# A minibinder for a Helicobacter DjlA domain protein

The target was the co-chaperone DjlA N-terminal domain-containing protein from Helicobacter.

Target sequence: MFLHFLNQEQQGVLLYLTKEVMHSDGRDHELQLAQIEILSKQCENGVEERKISLEELSPIFTENKAKHSLLLELIGVALADSRWHENEKALIEKYAHKMGVSEQKVEELKNWVLKQMELYSQAISLLD

Starting binder sequence: NLAKDTATELAYFVAAQFYSNRGDPEKAAELRRVMRPILRYLEENDDDDPQLKRAAEFLRKILQ

Predicted structure:
């Protein structure tokens, strides 16, 4: 949903950072590939992963809408199994800090993602 | 529109849940059952929206 507030360069960075978050906690390889493919299918046509250094985040993500949209997407991937894994949490918080996003804002974004997941879980129950 | 966006998001959410629960045959089967009405909606409404088409293709891959 929120990746559409990102431009093509920013979407490419999102794909790279998603891989870094998922690799940090040793999720199985097939699950990692599936999650990255799911995200890639929602990107604009032709977007490819763009590797960056931590220092490159601030110049690429200057507007709060883009910063928050990036974090919402990363948090969504990290919480896919309803657990906030320690290494994934630490990495997402590091990215937020580098972009000047407060810990309070990150907590707000996380809580919103959890509410969205609950709503979708209810939808699954209704359809079964 | 909102309904199409919601269907696309739900499709990808259910797909992610399926991969997370592959080791539980009963849960995996439940998730595949739920994908079918979602896929039907996406196919019925995909004429003019490549996002719906891509989501439908992803679900078809899982359900084949």
């Amino acid at each position: 949903m929120f990746l559409h507030f990102l431009n093509q360069e920013q979407q490419g960075v999102l794909l790279y950072l998603t891989k870094e978050v998922m690799h940090s906690d040793g999720r199985d390889h097939e699950l990692q590939l599936a999650q990255i493919e799911i995200l890639s299918k929602q990107c604009e046509n032709g977007v490819e992963e763009r590797k960056i250094s931590l220092e490159e985040l601030s110049p690429i993500f200057t507007e709060n809408k883009a910063k928050h949209s990036l974090l919402l997407e990363l948090i969504g991937v990290a919480l896919a199994d309803s657990r906030w894994h320690e290494n994934e949490k630490a990495l997402i918080e590091k990215y937020a800090h580098k972009m000047g996003v407060s810990e309070q804002k990150v907590e707000e974004l996380k809580n919103w993602v959890l509410k969205q997941m609950e709503l979708y879980s209810q939808a699954i129950s209704l359809l079964d | 529109n909102l309904a199409k966006d919601t269907a696309t998001e739900l499709a990808y959410f259910v797909a992610a849940q399926f991969y997370s629960n592959r080791g539980d045959p009963e849960k995996a089967a439940e998730l595949r059952r739920v994908m079918r009405p979602i896929l039907r909606y996406l196919e019925e409404n995909d004429d003019d929206d490549p996002q719906l088409k891509r989501a439908a293709e992803f679900l078809r891959k899982i359900l084949q």

All structures and binding outcomes described here were computed, and none was measured in an experiment.

## The binder's helices against target Ile38 and Ile124

The first variant changed binder glutamine 17 to aspartate and phenylalanine 58 to asparagine. Predicted binding was far weaker than for the starting sequence, which remained the working design. Gln17 had donated a hydrogen bond to the backbone of target Ala80, and Phe58 had rested against target Glu37, Ile38 and Lys41. The variant could not be placed reliably, but aspartate lacks that donor and asparagine offers little nonpolar surface, so either edit may have contributed.

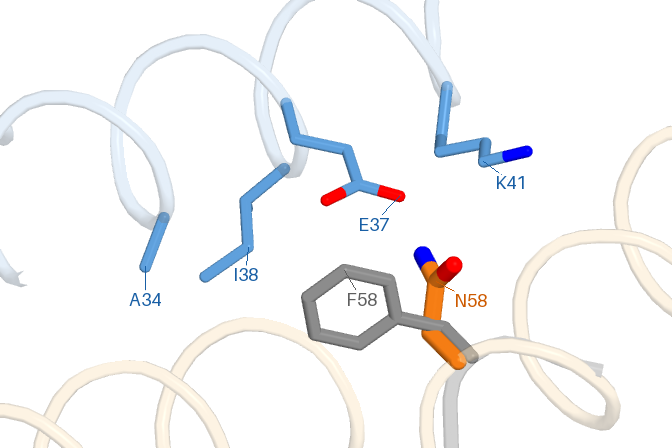
Phenylalanine 58 to asparagine, overlaid on the earlier pose near target Glu37, Ile38 and Lys41, with the old side chain gray, the new one orange and target residues blue. Only one of the repeated predictions is pictured each time, with dashes for its possible hydrogen bonds; the text counts only contacts that most of the models share.

Changing binder valine 34 to isoleucine and phenylalanine 58 to methionine was predicted to be damaging. Val34 had touched target Ile124, Leu127 and Asp128, whereas Ile34 reached only Ile124. Met58 kept target Ile38 and Lys41 but lost Glu37. New contacts elsewhere, including a salt bridge from binder Glu57 to target Lys41, did not compensate. Both replacements were hydrophobic, which suggested that shape also mattered.

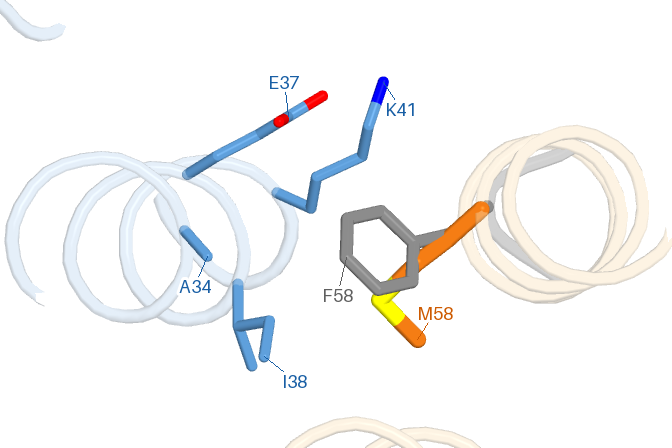
Phenylalanine 58 to methionine, beside target Ala34, Glu37, Ile38 and Lys41.

With binder phenylalanine 13 to methionine, alanine 16 to histidine and arginine 22 to asparagine, predicted binding was weaker. Phe13 had lain against target Met117, Tyr120 and Ile124, Ala16 had grazed target Gln35 and Ile38, and Arg22 had formed salt bridges with target Asp28 and Glu30. No dependable pose emerged, leaving the lost ring, the lost charge and the added histidine all as possible causes.

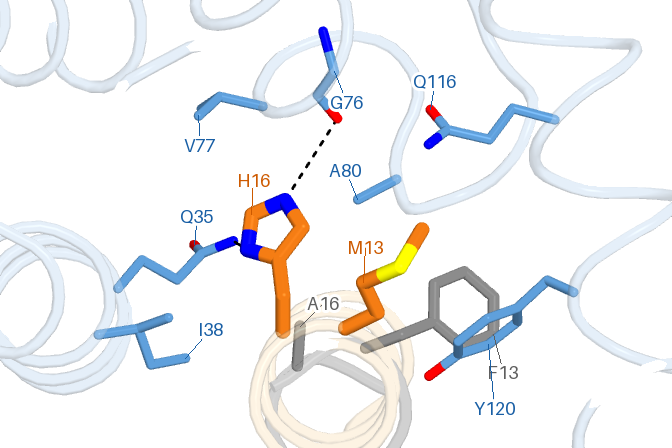
Phenylalanine 13 to methionine and alanine 16 to histidine, with target residues including Gln35, Ile38, Ala80 and Tyr120.

The next variant combined binder phenylalanine 13 to proline, alanine 15 to threonine and glutamate 30 to methionine, and was predicted to be severely damaging. Ala15 had only brushed target Ile38, and binder Glu30 had sat near the like charge of target Asp128. The new contacts were uncertain. Proline removed the aromatic ring and may also have distorted the first helix, since it cannot donate a backbone hydrogen bond.

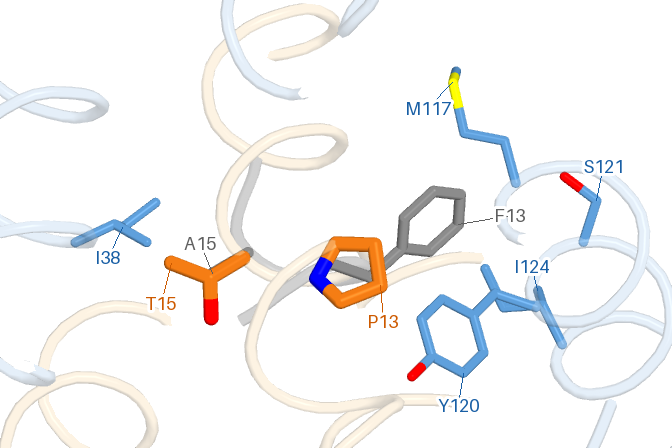
Phenylalanine 13 to proline and alanine 15 to threonine, overlaid on the earlier pose near target Ile38, Met117, Tyr120 and Ile124.

In the binder's second helix, valine 34 to methionine and isoleucine 38 to asparagine gave weaker predicted binding. Met34 retained only target Ile124, while Asn38 set a polar amide against target Leu127, where isoleucine had probably been a better match. Binder Ala16 and Ser20 gained hydrogen bonds to target Gln35, but binder Arg22 lost its salt bridge to target Asp28.

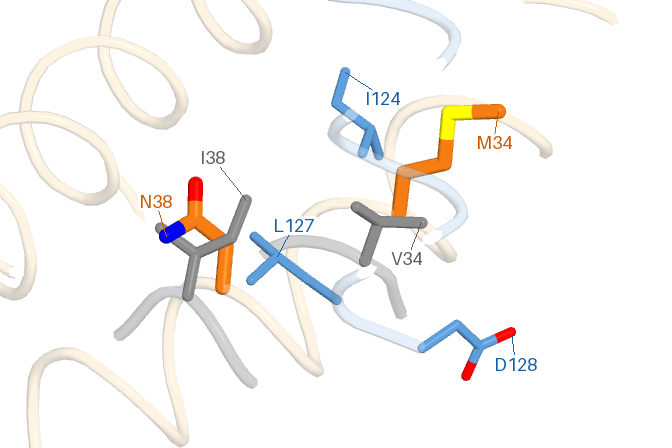
Valine 34 to methionine and isoleucine 38 to asparagine, facing target Ile124, Leu127 and Asp128.

## The surfaces around target Leu31 and Asp128

Binder valine 14 to alanine, together with tyrosine 19 to isoleucine, was predicted to be advantageous, and both edits entered the working design. Tyr19 had touched target Ala34, whereas Ile19 settled against target Glu30 and Leu31. Ala14 largely gave up valine's contact with target Ile124. Elsewhere, binder Phe13 reached target Ser121 and binder Glu57 paired with target Lys41. A branched aliphatic chain plausibly suited target Leu31, although neither edit was tested alone.

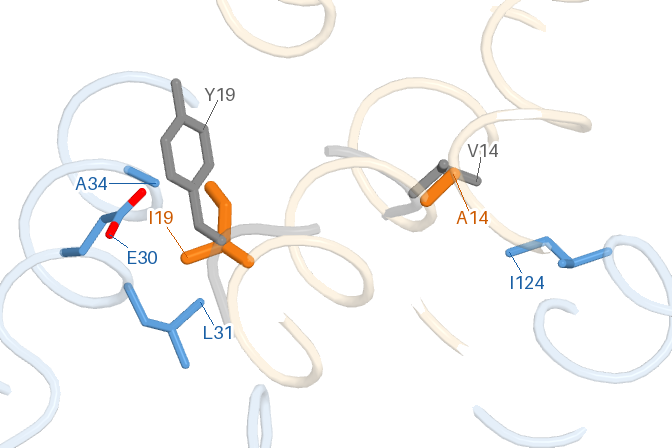
Tyrosine 19 to isoleucine and valine 14 to alanine, with target Glu30, Leu31, Ala34 and Ile124.

When the binder received isoleucine 19 to alanine and glutamate 30 to lysine, predicted binding became far weaker. Ala19 scarcely reached the target, and the salt bridges from binder Arg22 to target Asp28 and binder Glu57 to target Lys41 disappeared. Lys30 removed the like-charge pairing with target Asp128 and formed a hydrogen bond to target Ser125. Since that chemistry looked favorable, the shortened side chain at position 19 was the likelier cause.

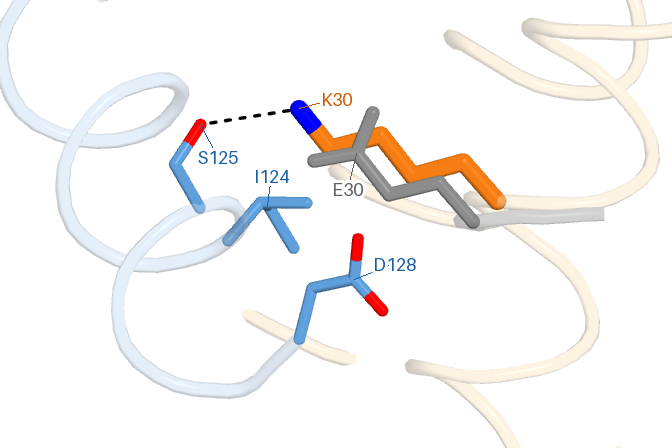
Glutamate 30 to lysine, near target Ile124, Ser125 and Asp128.

A variant carrying binder phenylalanine 13 to alanine and arginine 54 to lysine was predicted to be highly damaging. Arg54 had made hydrogen bonds to target Asn45 and to the backbone of target Lys41 and Cys43. No reliable complex was obtained. Lysine at least preserved the charge, whereas a methyl group could hardly replace a ring spanning target Met117, Tyr120, Ser121 and Ile124, so suspicion fell mainly on position 13.

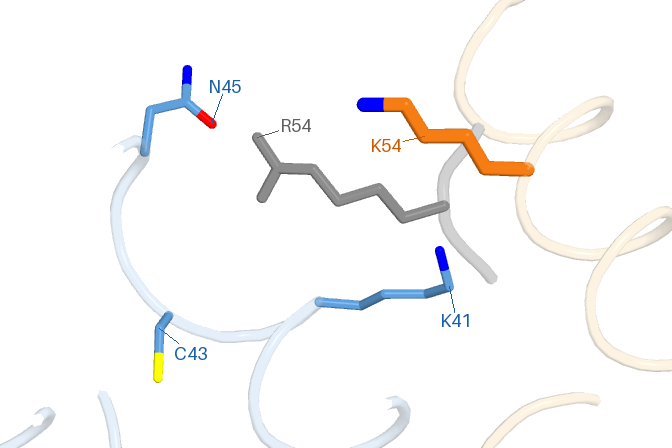
Arginine 54 to lysine, beside target Lys41, Cys43 and Asn45.

Binder isoleucine 19 to tyrosine, serine 20 to phenylalanine and valine 34 to tryptophan together made predicted binding much weaker. Tyr19 returned to target Ala34. Where Ser20 had made only glancing contact, Phe20 spread across target Arg27, Leu31, Gln35, Ala80 and Asp81. Trp34 exchanged target Leu127 for Ser125, and binder Arg33 lost its salt bridge to target Asp128. Rings laid over largely polar surface may have been a poor trade for the contacts surrendered.

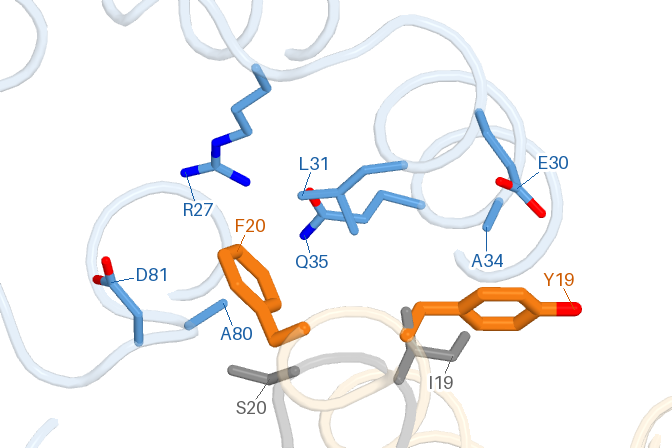
Serine 20 to phenylalanine and isoleucine 19 to tyrosine, among target residues including Arg27, Leu31, Ala34, Gln35 and Asp81.

The pairing of binder glutamate 9 to isoleucine with valine 34 to asparagine was predicted to be very damaging. Glu9 had leaned on target Met1 and Tyr120, with a hydrogen bond to the latter that isoleucine's side chain could not make. Asparagine brought polarity to the site facing target Ile124 and Leu127. Either mismatch could have mattered, but the variant's placement was too uncertain to tell.

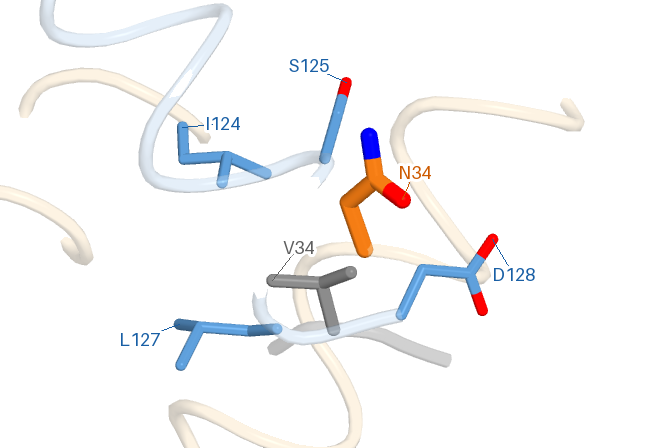
Valine 34 to asparagine, with target Ile124, Ser125, Leu127 and Asp128.

## The target helices bearing Gln35 and Tyr120

With binder alanine 16 to leucine and phenylalanine 58 to tyrosine, predicted binding was stronger, and the working design took on both edits. Ala16 had hardly met the target, but Leu16 extended to target Ala34, Gln35 and Ile38. Tyr58 preserved the ring's contacts with target Glu37, Ile38 and Lys41, though no longer with Ala34. Filling the space at position 16 was a reasonable explanation, but the tyrosine's share could not be separated.

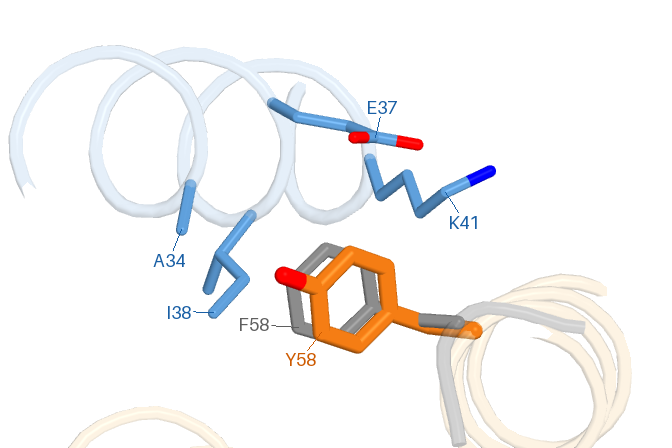
Phenylalanine 58 to tyrosine, against target Ala34, Glu37, Ile38 and Lys41.

Changing binder glutamate 9 to valine, leucine 10 to tryptophan and tyrosine 58 to isoleucine was predicted to be severely damaging. Leu10 had fitted against target Tyr120 and Ala123, where an indole may have been too large. The other edits removed the hydrogen-bonding group beside target Tyr120 and the ring over target Ile38. Without a trustworthy pose, these explanations remained conjecture.

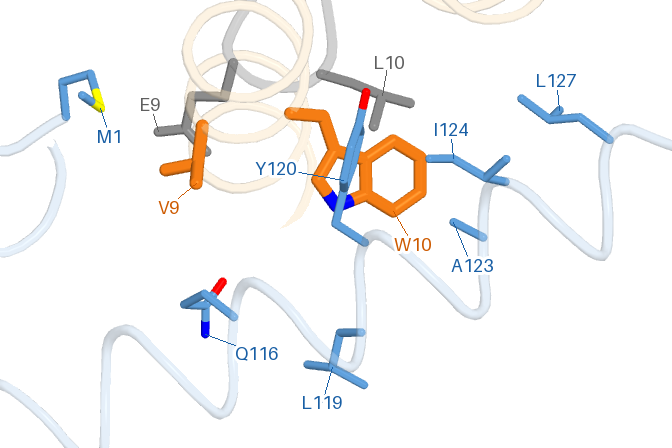
Leucine 10 to tryptophan and glutamate 9 to valine, near target residues including Met1, Tyr120 and Ala123.

For binder isoleucine 19 to glutamate with arginine 22 to leucine, predicted binding was far weaker. Ile19 had covered target Glu30 and Leu31, while Arg22 had paired with target Asp28 and Glu30. Although the new arrangement was unresolved, adding a negative charge and removing a positive one probably suited this acidic patch poorly.

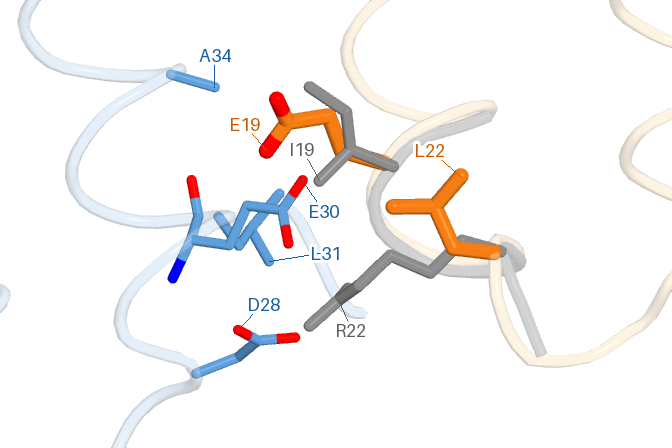
Isoleucine 19 to glutamate and arginine 22 to leucine, overlaid on the earlier pose beside target Asp28, Glu30, Leu31 and Ala34.

Binder alanine 14 to arginine and tyrosine 58 to asparagine came next, and were predicted to be highly damaging together. The variant found no well-defined position on the target. Arginine put a long, charged chain where alanine had just skimmed target Ile124. As in the first variant, Asn58 removed the ring from target Glu37, Ile38 and Lys41, again with a companion edit that might have shared responsibility.

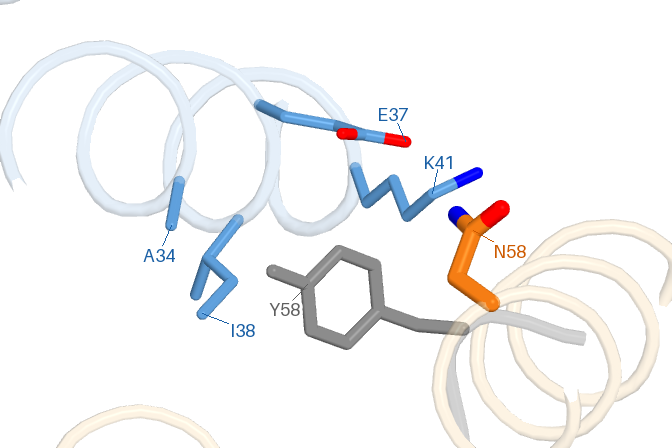
Tyrosine 58 to asparagine, overlaid on the earlier pose with target Ala34, Glu37, Ile38 and Lys41.

## The polar rim of the interface

The combination of binder glutamate 9 to arginine, leucine 16 to valine and glutamate 30 to lysine was predicted to be tolerated, with binding about unchanged, and was not carried forward. Arg9 kept target Met1 but lost Tyr120, and Val16 touched only target Gln35. Lys30 again lay beside target Asp128 and made a hydrogen bond to Ser125. The better charge match may have offset the reduced packing.

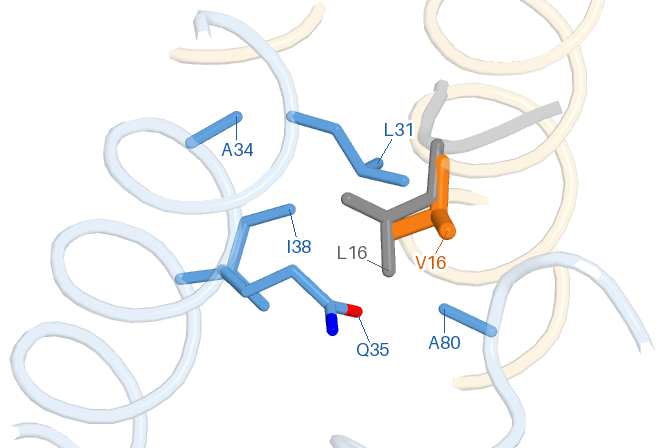
Leucine 16 to valine, facing target Leu31, Ala34, Gln35, Ile38 and Ala80.

Binder arginine 22 to glutamate and lysine 61 to arginine left predicted binding much weaker. Lys61 had formed a salt bridge with target Glu37, which arginine could in principle maintain. Glu22, however, reversed the charge that had complemented target Asp28 and Glu30. Repulsion there seemed the more probable cause, though no dependable structure was available to show it.

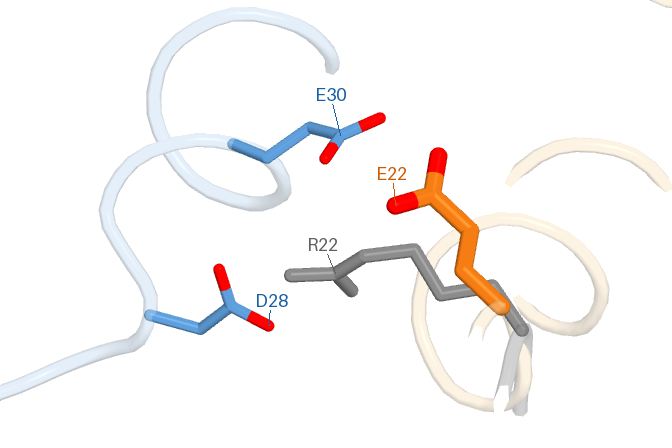
Arginine 22 to glutamate, overlaid on the earlier pose next to target Asp28 and Glu30.

A variant with binder glutamate 9 to glutamine, glutamate 30 to lysine and arginine 54 to lysine was predicted to be advantageous and became the working design. Gln9 stayed against target Met1 and Tyr120 while moving its hydrogen bond to target Gln42. Lys30 replaced the like charge near target Asp128 and bonded to Ser125. Lys54 kept the backbone hydrogen bond to target Lys41 but not that to Cys43, and binder Leu16 gained target Leu31. Relief of repulsion with the packing preserved could explain the gain, but no edit was isolated.

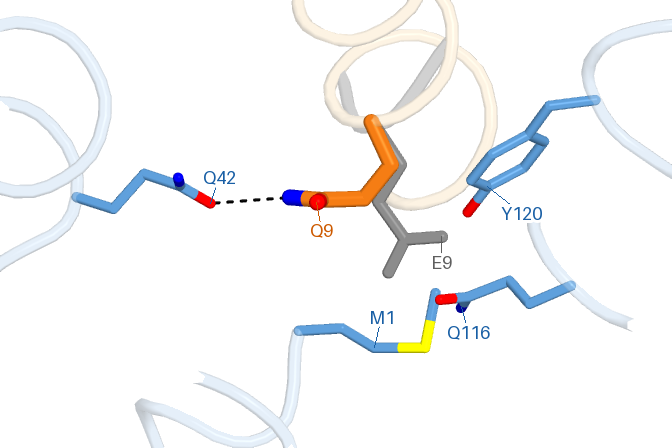
Glutamate 9 to glutamine, with target Met1, Gln42, Gln116 and Tyr120.

After binder arginine 22 to asparagine and leucine 31 to serine, predicted binding was weaker. Asn22 made no salt bridges and only grazed target Glu30, while Ser31 had no lasting contact where leucine had met target Ile124. Binder Leu16 also withdrew from target Leu31. These losses apparently outweighed new contacts from binder Phe13 to target Ser121 and binder Lys54 to target Asn45.

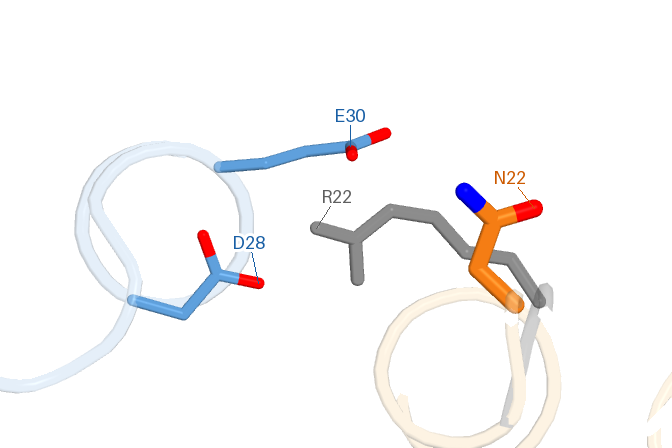
Arginine 22 to asparagine, near target Asp28 and Glu30.

## The interface as a whole

The best design carried valine 14 to alanine, tyrosine 19 to isoleucine, alanine 16 to leucine, phenylalanine 58 to tyrosine, glutamate 9 to glutamine, glutamate 30 to lysine and arginine 54 to lysine. Its predicted binding was far stronger than that of the starting design, and its interface was modelled with confidence.

Final binder sequence: NLAKDTATQLAYFAALQFISNRGDPEKAAKLRRVMRPILRYLEENDDDDPQLKKAAEYLRKILQ

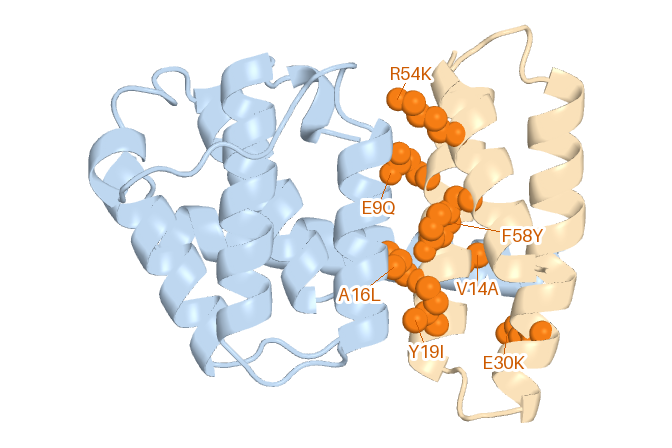
The whole final complex, with the target pale blue, the binder pale orange and side chains that differ from the start as orange spheres.

Because every variant combined edits, preferences at individual positions remained inferences. The predictions favored hydrophobic coverage of two target surfaces. Along target Met117 to Leu127, this came from an aromatic ring at binder position 13 and aliphatic chains at 10, 31, 34 and 38, with alanine sufficient at 14. Along target Glu30 to Gln42, it came from binder Tyr12, Leu16, Ile19 and an aromatic ring at 58, although valine at 16 was tolerated in one combination.

Around these surfaces, the predictions favored complementary charges: binder Arg22 at target Asp28 and Glu30, binder Lys30 and Arg33 near target Asp128, binder Lys61 at target Glu37, and binder Glu57 at target Lys41. Long polar side chains were accommodated at binder position 9, and either arginine or lysine at 54. The predictions disfavored variants that removed the ring at binder position 13 or 58, took the positive charge from 22, replaced Ile19 or Val34, put small polar residues at the hydrophobic contacts, or introduced bulky side chains at 10, 14 or 20.